Scientist: The target is NifU-like protein: MSGLEDLYQELILDHSKRPHGKGLLGAGDDPHTAESHQRNPICGDDITLRARVSDDGERITEVSWEGSGCSISQASASMLTELVIGHSRAEAAELIDGFREALRSRGAIELDEDVYGDAAALTGVSRYVARVKCAMLGWVALEDALLRA

The starting design is a 93-residue minibinder: GPSLDEVIGRLRELLLQARDASDDDERYRLARKMARYAFRNVPNVDAGRVISFVIELVEIAKNDAPLRPIYGLLSRFLSVFIERYPEAAKALR

Predicted starting complex, target first:
């Protein structure tokens, strides 16, 4: 891990300060847009996330969100937003499942950078139980929103 | 792993993609990708040669208007590089 952890900390800071997708978009009555509100019961962080799918229901075309939270929850939502736009619903479900598995692994499973891009920087979070829920917040919100979109 | 020439070539390609990007969000994404690639592969090659090339990329971004928005971000990544590999950085000076 020759300096990669130092870079990962910088990527988390950059995403928290320049969040991708922050600022809710779209009208609440669009039939291809769904919204989810999620709250971390441990620290009180929250997120409201909107996801829009294409007219045929297959591809994610927009993700936007607002929320209060720690730098981990903000960076994770930003990384997720950047990652999933353009993916199918099925691909997003697989990404969310894999992310959840890695974060619950207590460091046994690393996130593959070729698959997760910047979100691979969150690999180390799995060692800190309290931060796992922070990192999962936006991903759970997207999962919920996609079930209703 | 990739050779030094392959590492440098890929970093150059990514910079050119950032130059040609349609907006600054894409430029930032490509800059972060450059950093991940460099840090992932530096242990497999001569760190001093990679740092020297990243210094060159920072100078290009400073002086090229389309790339100017990512100059600060690339400079921060260079600082992390230098802090992590201080002996290789010292040898360049």
């Amino acid at each position: 891990m020759s300096g990669l952890e130092d870079l990962y900390q910088e990527l988390i800071l950059d995403h928290s300060k320049r969040p991708h997708g922050k600022g809710l978009l779209g009208a609440g009555d669009d039939p291809h847009t769904a919204e989810s509100h999620q709250r971390n019961p441990i620290c009180g962080d929250d997120i409201t996330l909107r996801a829009r799918v294409s007219d045929d229901g297959e591809r994610i075309t927009e993700v936007s969100w607002e929320g209060s939270g720690c730098s981990i929850s903000q960076a994770s939502a930003s990384m997720l937003t950047e990652l999933v736009i353009g993916h199918s619903r099925a691909e997003a479900a697989e990404l969310i499942d894999g992310f959840r598995e890695a974060l619950r692994s207590r460091g046994a499973i690393e996130l593959d950078e070729d698959v997760y891009g910047d979100a691979a920087a969150l690999t180390g979070v799995s060692r800190y139980v309290a931060r796992v829920k922070c990192a999962m917040l936006g991903w759970v919100a997207l999962e919920d929103a996609l079930l209703r979109a | 792993g990739p050779s030094l020439d392959e590492v440098i070539g890929r970093l150059r390609e990514l910079l050119l993609q950032a130059r040609d990007a349609s907006d600054d969000d894409e430029r930032y994404r490509l800059a972060r990708k450059m950093a991940r690639y460099a840090f992932r592969n530096v242990p497999n090659v001569d760190a001093g040669r990679v740092i020297s090339f990243v210094i060159e990329l920072v100078e290009i971004a400073k002086n090229d208007a389309p790339l100017r928005p990512i100059y600060g971000l690339l400079s921060r990544f260079l600082s992390v590089f230098i802090e992590r590999y201080p002996e290789a950085a010292k040898a360049l000076r």

Where do they meet?

Colleague: Every structure and outcome here is a computed prediction, not an assay result. The site is largely helical, with target L7 and L11 forming a hydrophobic patch among the acidic D6, E10, D14, E82, E113 and D118. Binder helix 2 presents A35, F39, R32, R36 and R40, while helix 4 brings R76, F77, V80 and R84.

Scientist: How does a variant with A35G and E83K compare with the start?

Colleague: It probably outperforms it, and becomes the working design. Binder K83 forms a salt bridge with target D6, where glutamate had no lasting contact. G35 only grazes target L7, which alanine rested against, and binder R36 leaves L7 too. The new charge pair may outweigh the lost packing, but neither substitution is isolated.

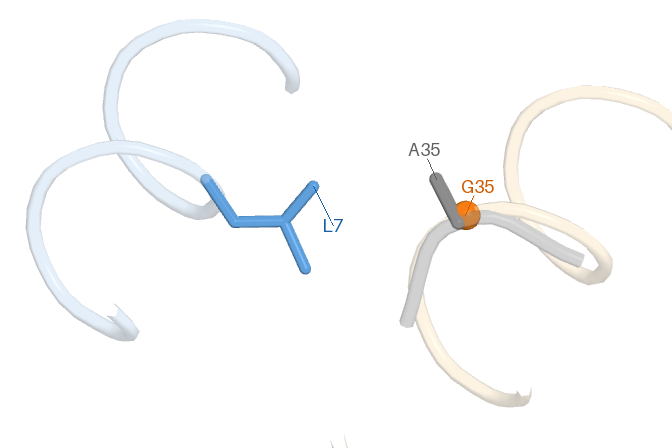
A35G beside target L7, with the old side chain gray, the new one orange and target residues blue. In every panel, a dashed line is a polar contact in that particular model; a bond that most other predictions lack is treated as absent in the text.

Scientist: Are L4A, Y28R and L73A together expected to enhance or reduce affinity?

Colleague: To reduce it greatly, so they are dropped. Binder Y28 lay against target R18 and binder L73 against target D14, while the binder's L4, in helix 1, had no steady partner on the target. The variant cannot be placed reliably. Shortening two leucines might loosen both fold and interface.

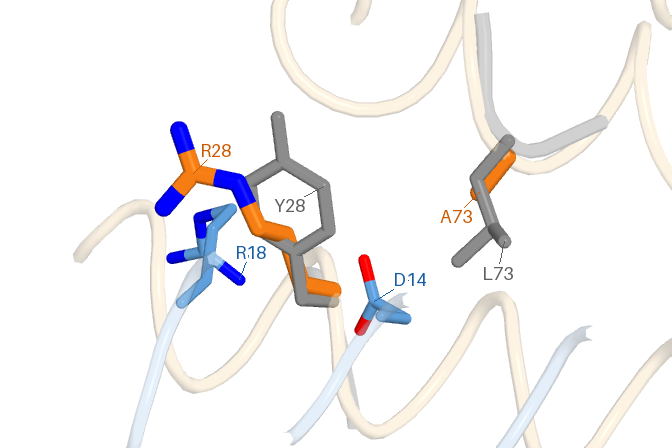
Y28R and L73A laid onto the earlier design's pose, near target D14 and R18.

Scientist: Would R84S disrupt binding?

Colleague: No, predicted binding improves, and serine is carried forward. In the working design, this helix 4 arginine only brushed target M1 and G3, and serine still brushes G3. Such faint contacts don't explain the gain.

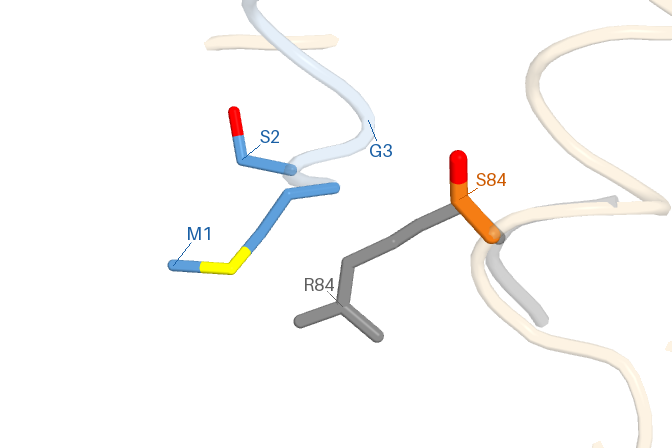
R84S near target M1, S2 and G3.

Scientist: In what direction, if any, would R32V move binding?

Colleague: Sharply downward, by prediction. Binder R32 forms salt bridges with target D14, E82 and D118, hydrogen-bonds to H15 and lies against L11. With valine, no dependable pose emerges, presumably because a short, neutral side chain cannot link those acids.

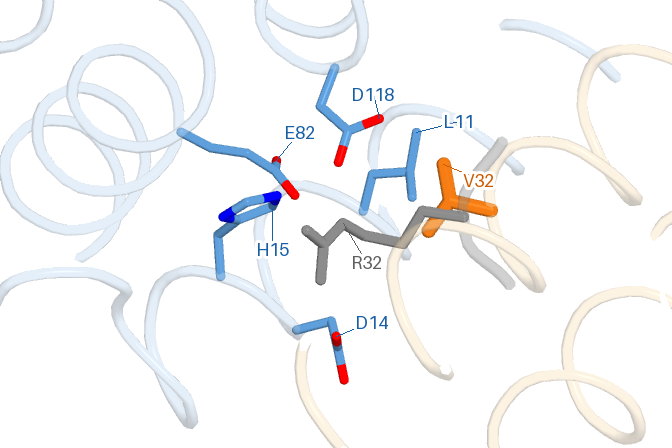
R32V amid target L11, D14, H15, E82 and D118.

Scientist: Weaker or stronger with R32F?

Colleague: Much weaker in the model, again without a trustworthy pose. Phenylalanine offers bulk that might suit target L11, but lacks arginine's charge and hydrogen-bond donors. Size alone seems insufficient, and R32 stays.

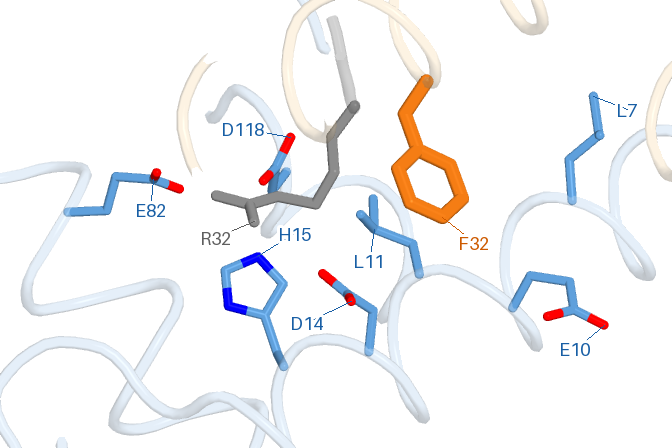
R32F with target residues including L11, D14, E82 and D118.

Scientist: True or false: with D25L, F39M and R40E, the binder falls short of the working design.

Colleague: True, it is predicted to bind far less well. Along helix 2, L25 keeps the contact with target H20, and M39 those with target G3, L4 and L7. But R40's salt bridges to target E113 and D114 give way to a glutamate near E113. Repulsion is a plausible cause, though the other substitutions may contribute.

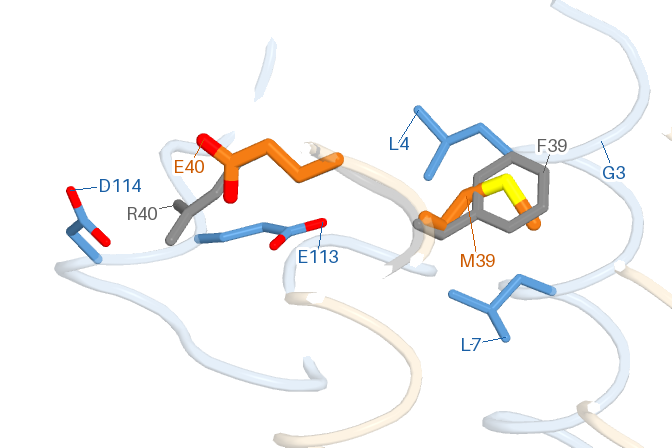
F39M and R40E near target G3, L4, L7, E113 and D114.

Scientist: How do R36P, L73F and K83G measure up against the working design?

Colleague: They probably underperform it by far, and the variant's placement is uncertain. Binder R36 paired with target E113 and D118, L73 met target D14, and K83 by now only skimmed target D6. Proline removes a charge and may kink helix 2, while glycine could loosen helix 4.

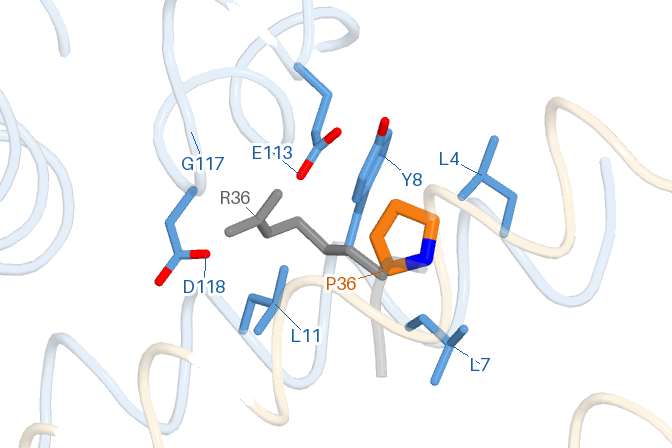
R36P with target residues including L11, E113, G117 and D118.

Scientist: Should D25Q with L73Y enhance affinity or reduce it?

Colleague: A large reduction is expected. Binder Q25 retains little of aspartate's contact with target H20. Y73 adds a hydrogen bond to target D14, and binder R76 gains a salt bridge there, but binder R32 loses its bridge to D14 and its hydrogen bond to target H15. The new bonds may come at the expense of better ones.

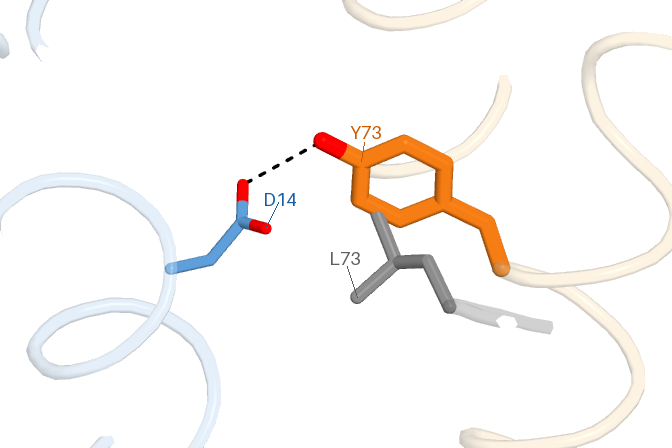
L73Y beside target D14.

Scientist: Would R32F, R36L and F77H disrupt binding?

Colleague: Yes, modelled binding is severely disrupted, leaving no credible pose. Both helix 2 arginines paired with target acids, and binder F77 covered target L7, E10 and L11. The variant probably gives up charge pairing and hydrophobic cover at once.

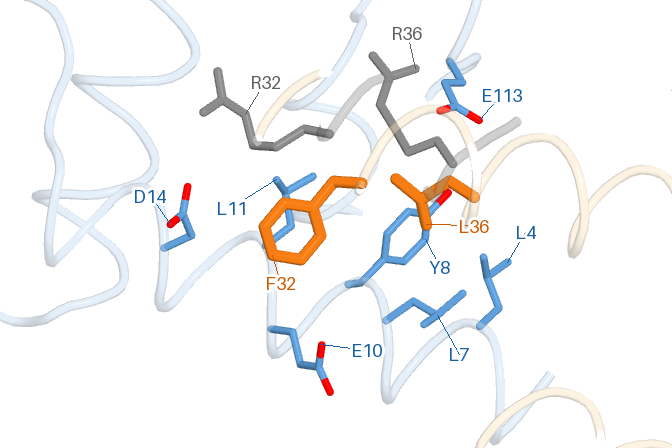
R32F and R36L with target residues including L7, L11, D14 and E113.

Scientist: Which way would L73H move binding?

Colleague: Steeply downward in the prediction. Leucine on helix 4 sits against target D14, which histidine hardly reaches. Binder F77 also loses target L11, although binder R76 gains a bridge to D14. Since alanine, phenylalanine and tyrosine also appeared in losing variants, leucine's particular shape may matter.

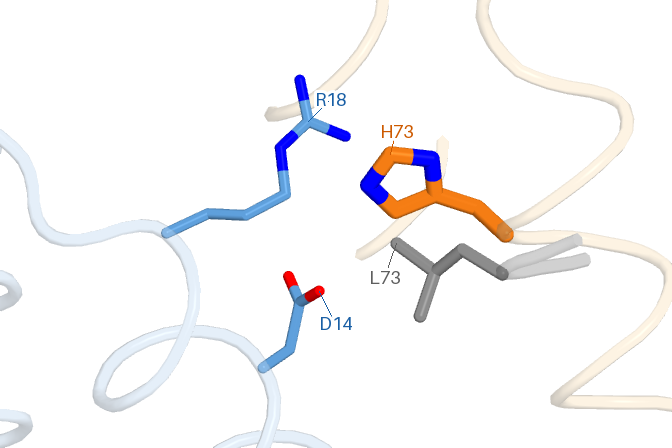
L73H near target D14 and R18.

Scientist: Is the binder weaker or stronger with R32A?

Colleague: Far weaker, as computed, with no reliable placement. Alanine suits a helix and is unlikely to clash, so the likeliest explanation, shared with valine and phenylalanine, is the loss of arginine's polar network.

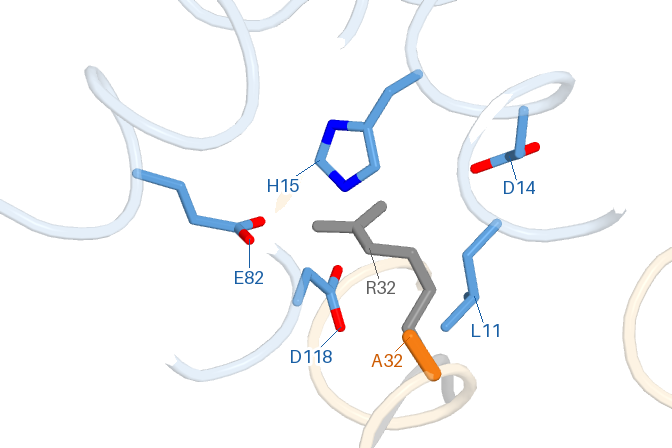
R32A amid target L11, D14, H15, E82 and D118.

Scientist: True or false: I51L, S75N and R76P leave it binding less well.

Colleague: True, and the predicted loss is large. Binder I51, in helix 3, and S75 had no persistent target contacts, whereas R76 paired with target E10. No convincing pose remains. Proline would remove that salt bridge and could distort helix 4, though its share is unknown.

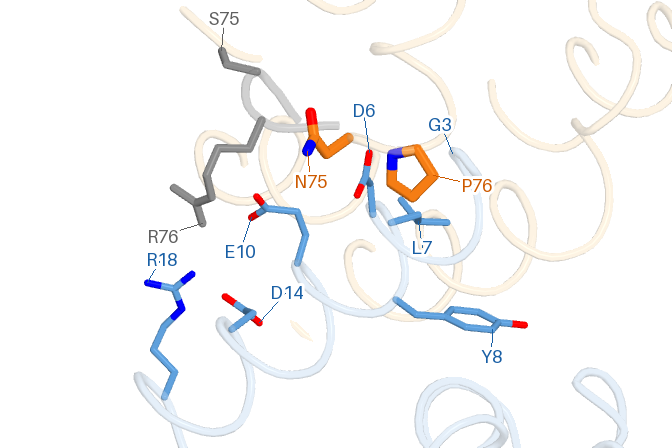
R76P and S75N laid onto the earlier design's pose, with target residues including E10, D14 and R18.

Scientist: How do Y28R, R40K and S84E compare with the working design?

Colleague: They probably outperform it, and all are carried forward. Where serine only grazed target G3, E84 rests against it and hydrogen-bonds to its backbone. R28 keeps tyrosine's contact with target R18 despite their like charges. K40 gives up the bridges to target E113 and D114, just brushing the latter. The backbone bond may offset those apparent costs, but no substitution can take sole credit.

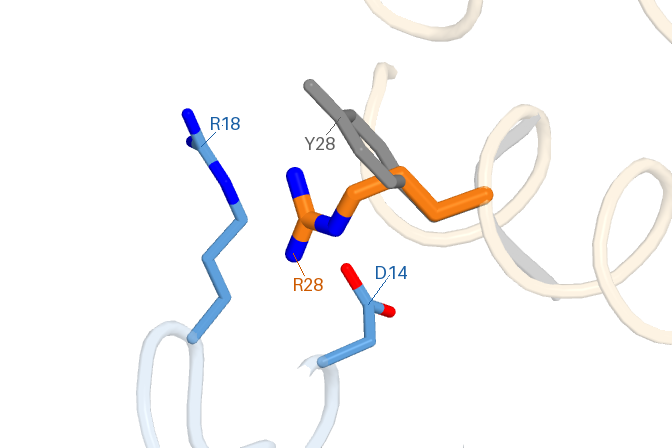
Y28R near target D14 and R18.

Scientist: Would you expect F77H with V80Y to enhance or reduce affinity?

Colleague: I expect a reduction. On helix 4, H77 keeps target L7 but loses E10 and L11. Y80 extends valine's contacts with target D6 and L7 to G3 and E10, hydrogen-bonding to the latter. That apparently fails to compensate, and binder R32 also loses target H15.

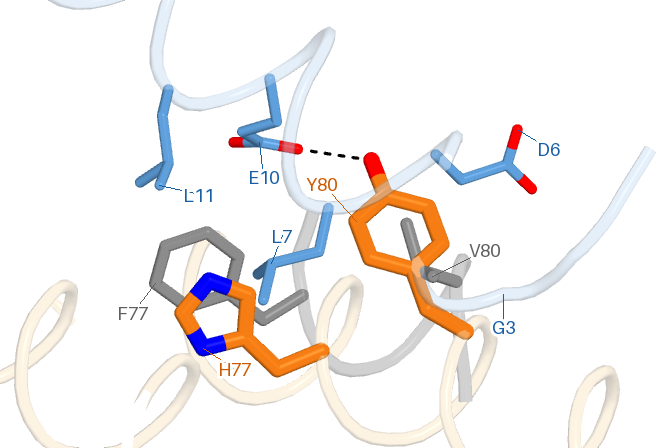
V80Y and F77H near target G3, D6, L7, E10 and L11.

Scientist: Would F77H alone disrupt binding?

Colleague: Yes, severely, according to the model. Histidine again holds only target L7, and its smaller, polar ring seems a poor cover for the leucine patch. The milder loss alongside V80Y suggests that tyrosine helps, at least when H77 is present.

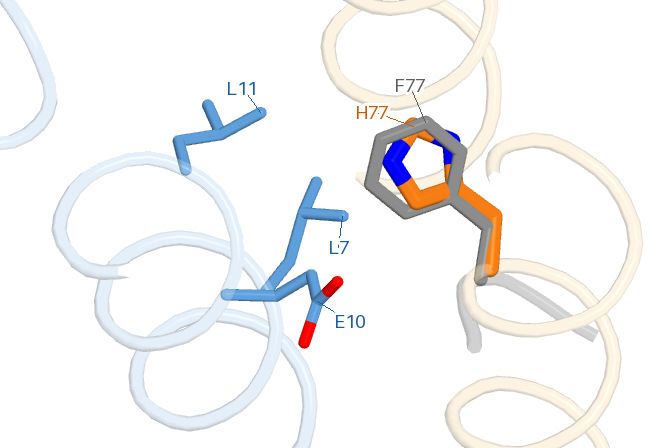
F77H beside target L7, E10 and L11.

Scientist: In what direction would L57V, F77H and V80Y take binding?

Colleague: Downward, by prediction. Binder position 57, in helix 3, makes no steady target contact with either side chain. H77 again loses target E10 and L11 while Y80 bonds to E10, so L57V makes no evident difference.

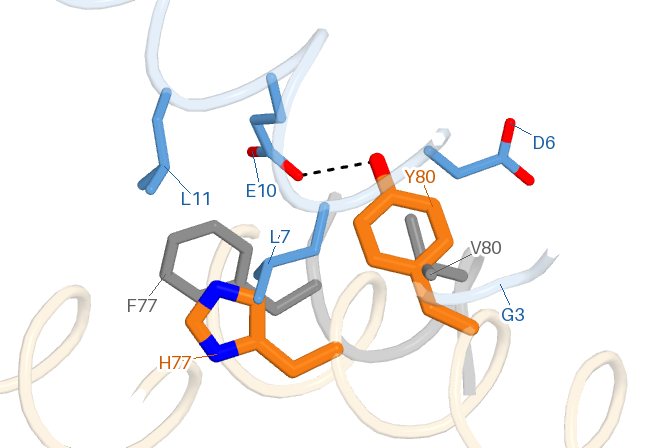
V80Y and F77H with target G3, D6, L7, E10 and L11.

Scientist: Weaker or stronger with R36L?

Colleague: Weaker, in the model. Leucine on helix 2 still meets target L11 and E113, and trades G117 for Y8, but cannot form arginine's salt bridges to E113 and D118. Hydrophobic contact apparently cannot replace that charge pairing.

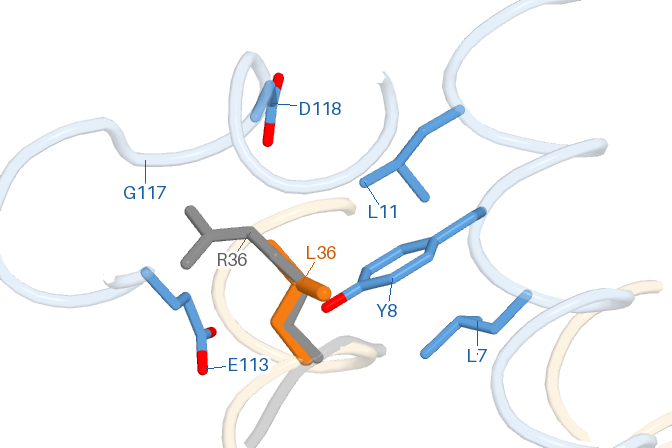
R36L with target residues including Y8, L11, E113 and D118.

Scientist: True or false: with E84Y, it no longer binds as well as the working design.

Colleague: True, predicted binding falls. Tyrosine lies against target S2, G3 and D6, hydrogen-bonding to D6 and the M1 backbone. However, glutamate's bond to the G3 backbone disappears, and binder V80 loses target L7. A negative side chain may better suit the start of this target helix, where backbone amides tend to be exposed.

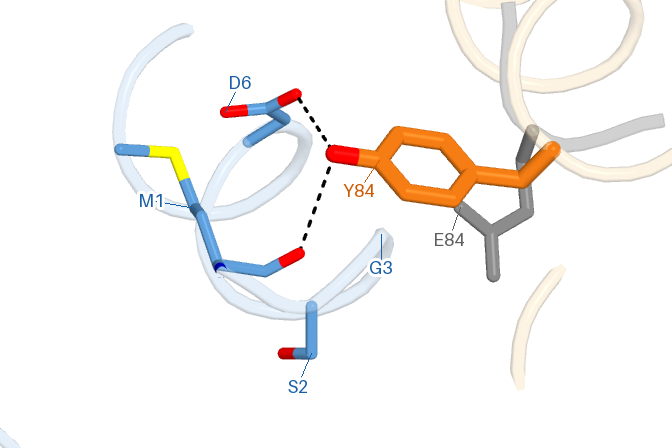
E84Y near target M1, S2, G3 and D6.

Scientist: Which design is best overall?

Colleague: The one carrying Y28R, A35G, R40K, E83K and R84E, the last by way of serine. It is predicted to bind far better than the start, with a confidently modelled interface. Its sequence is: GPSLDEVIGRLRELLLQARDASDDDERRRLARKMGRYAFKNVPNVDAGRVISFVIELVEIAKNDAPLRPIYGLLSRFLSVFIKEYPEAAKALR

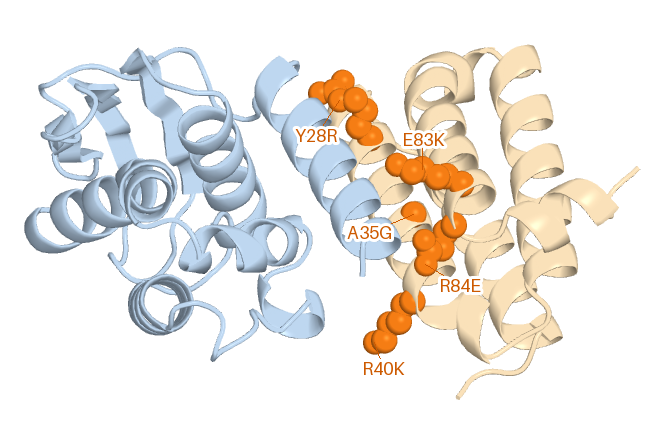
The whole final complex, with the target pale blue, the binder pale orange and side chains differing from the start as orange spheres.

Scientist: What does this target want from a binder?

Colleague: The predictions favor hydrophobic cover for its leucines, surrounded by positive charges for its acids. On binder helix 2, that means R32 for target D14, E82 and D118, and R36 for target E113 and D118. On helix 4, they favor F77 over target L7 and L11, with L73 against target D14. Less well isolated are binder R76 and K83, paired with target E10 and D6, and binder E84, accepting a hydrogen bond from the target's G3 backbone.

They argue against neutral replacements at binder positions 32 and 36, and histidine at 73 or 77. From combined substitutions only, they also discourage proline in the contact helices and an acid at 40. Extra contacts are no guarantee of better predicted binding when they displace existing ones.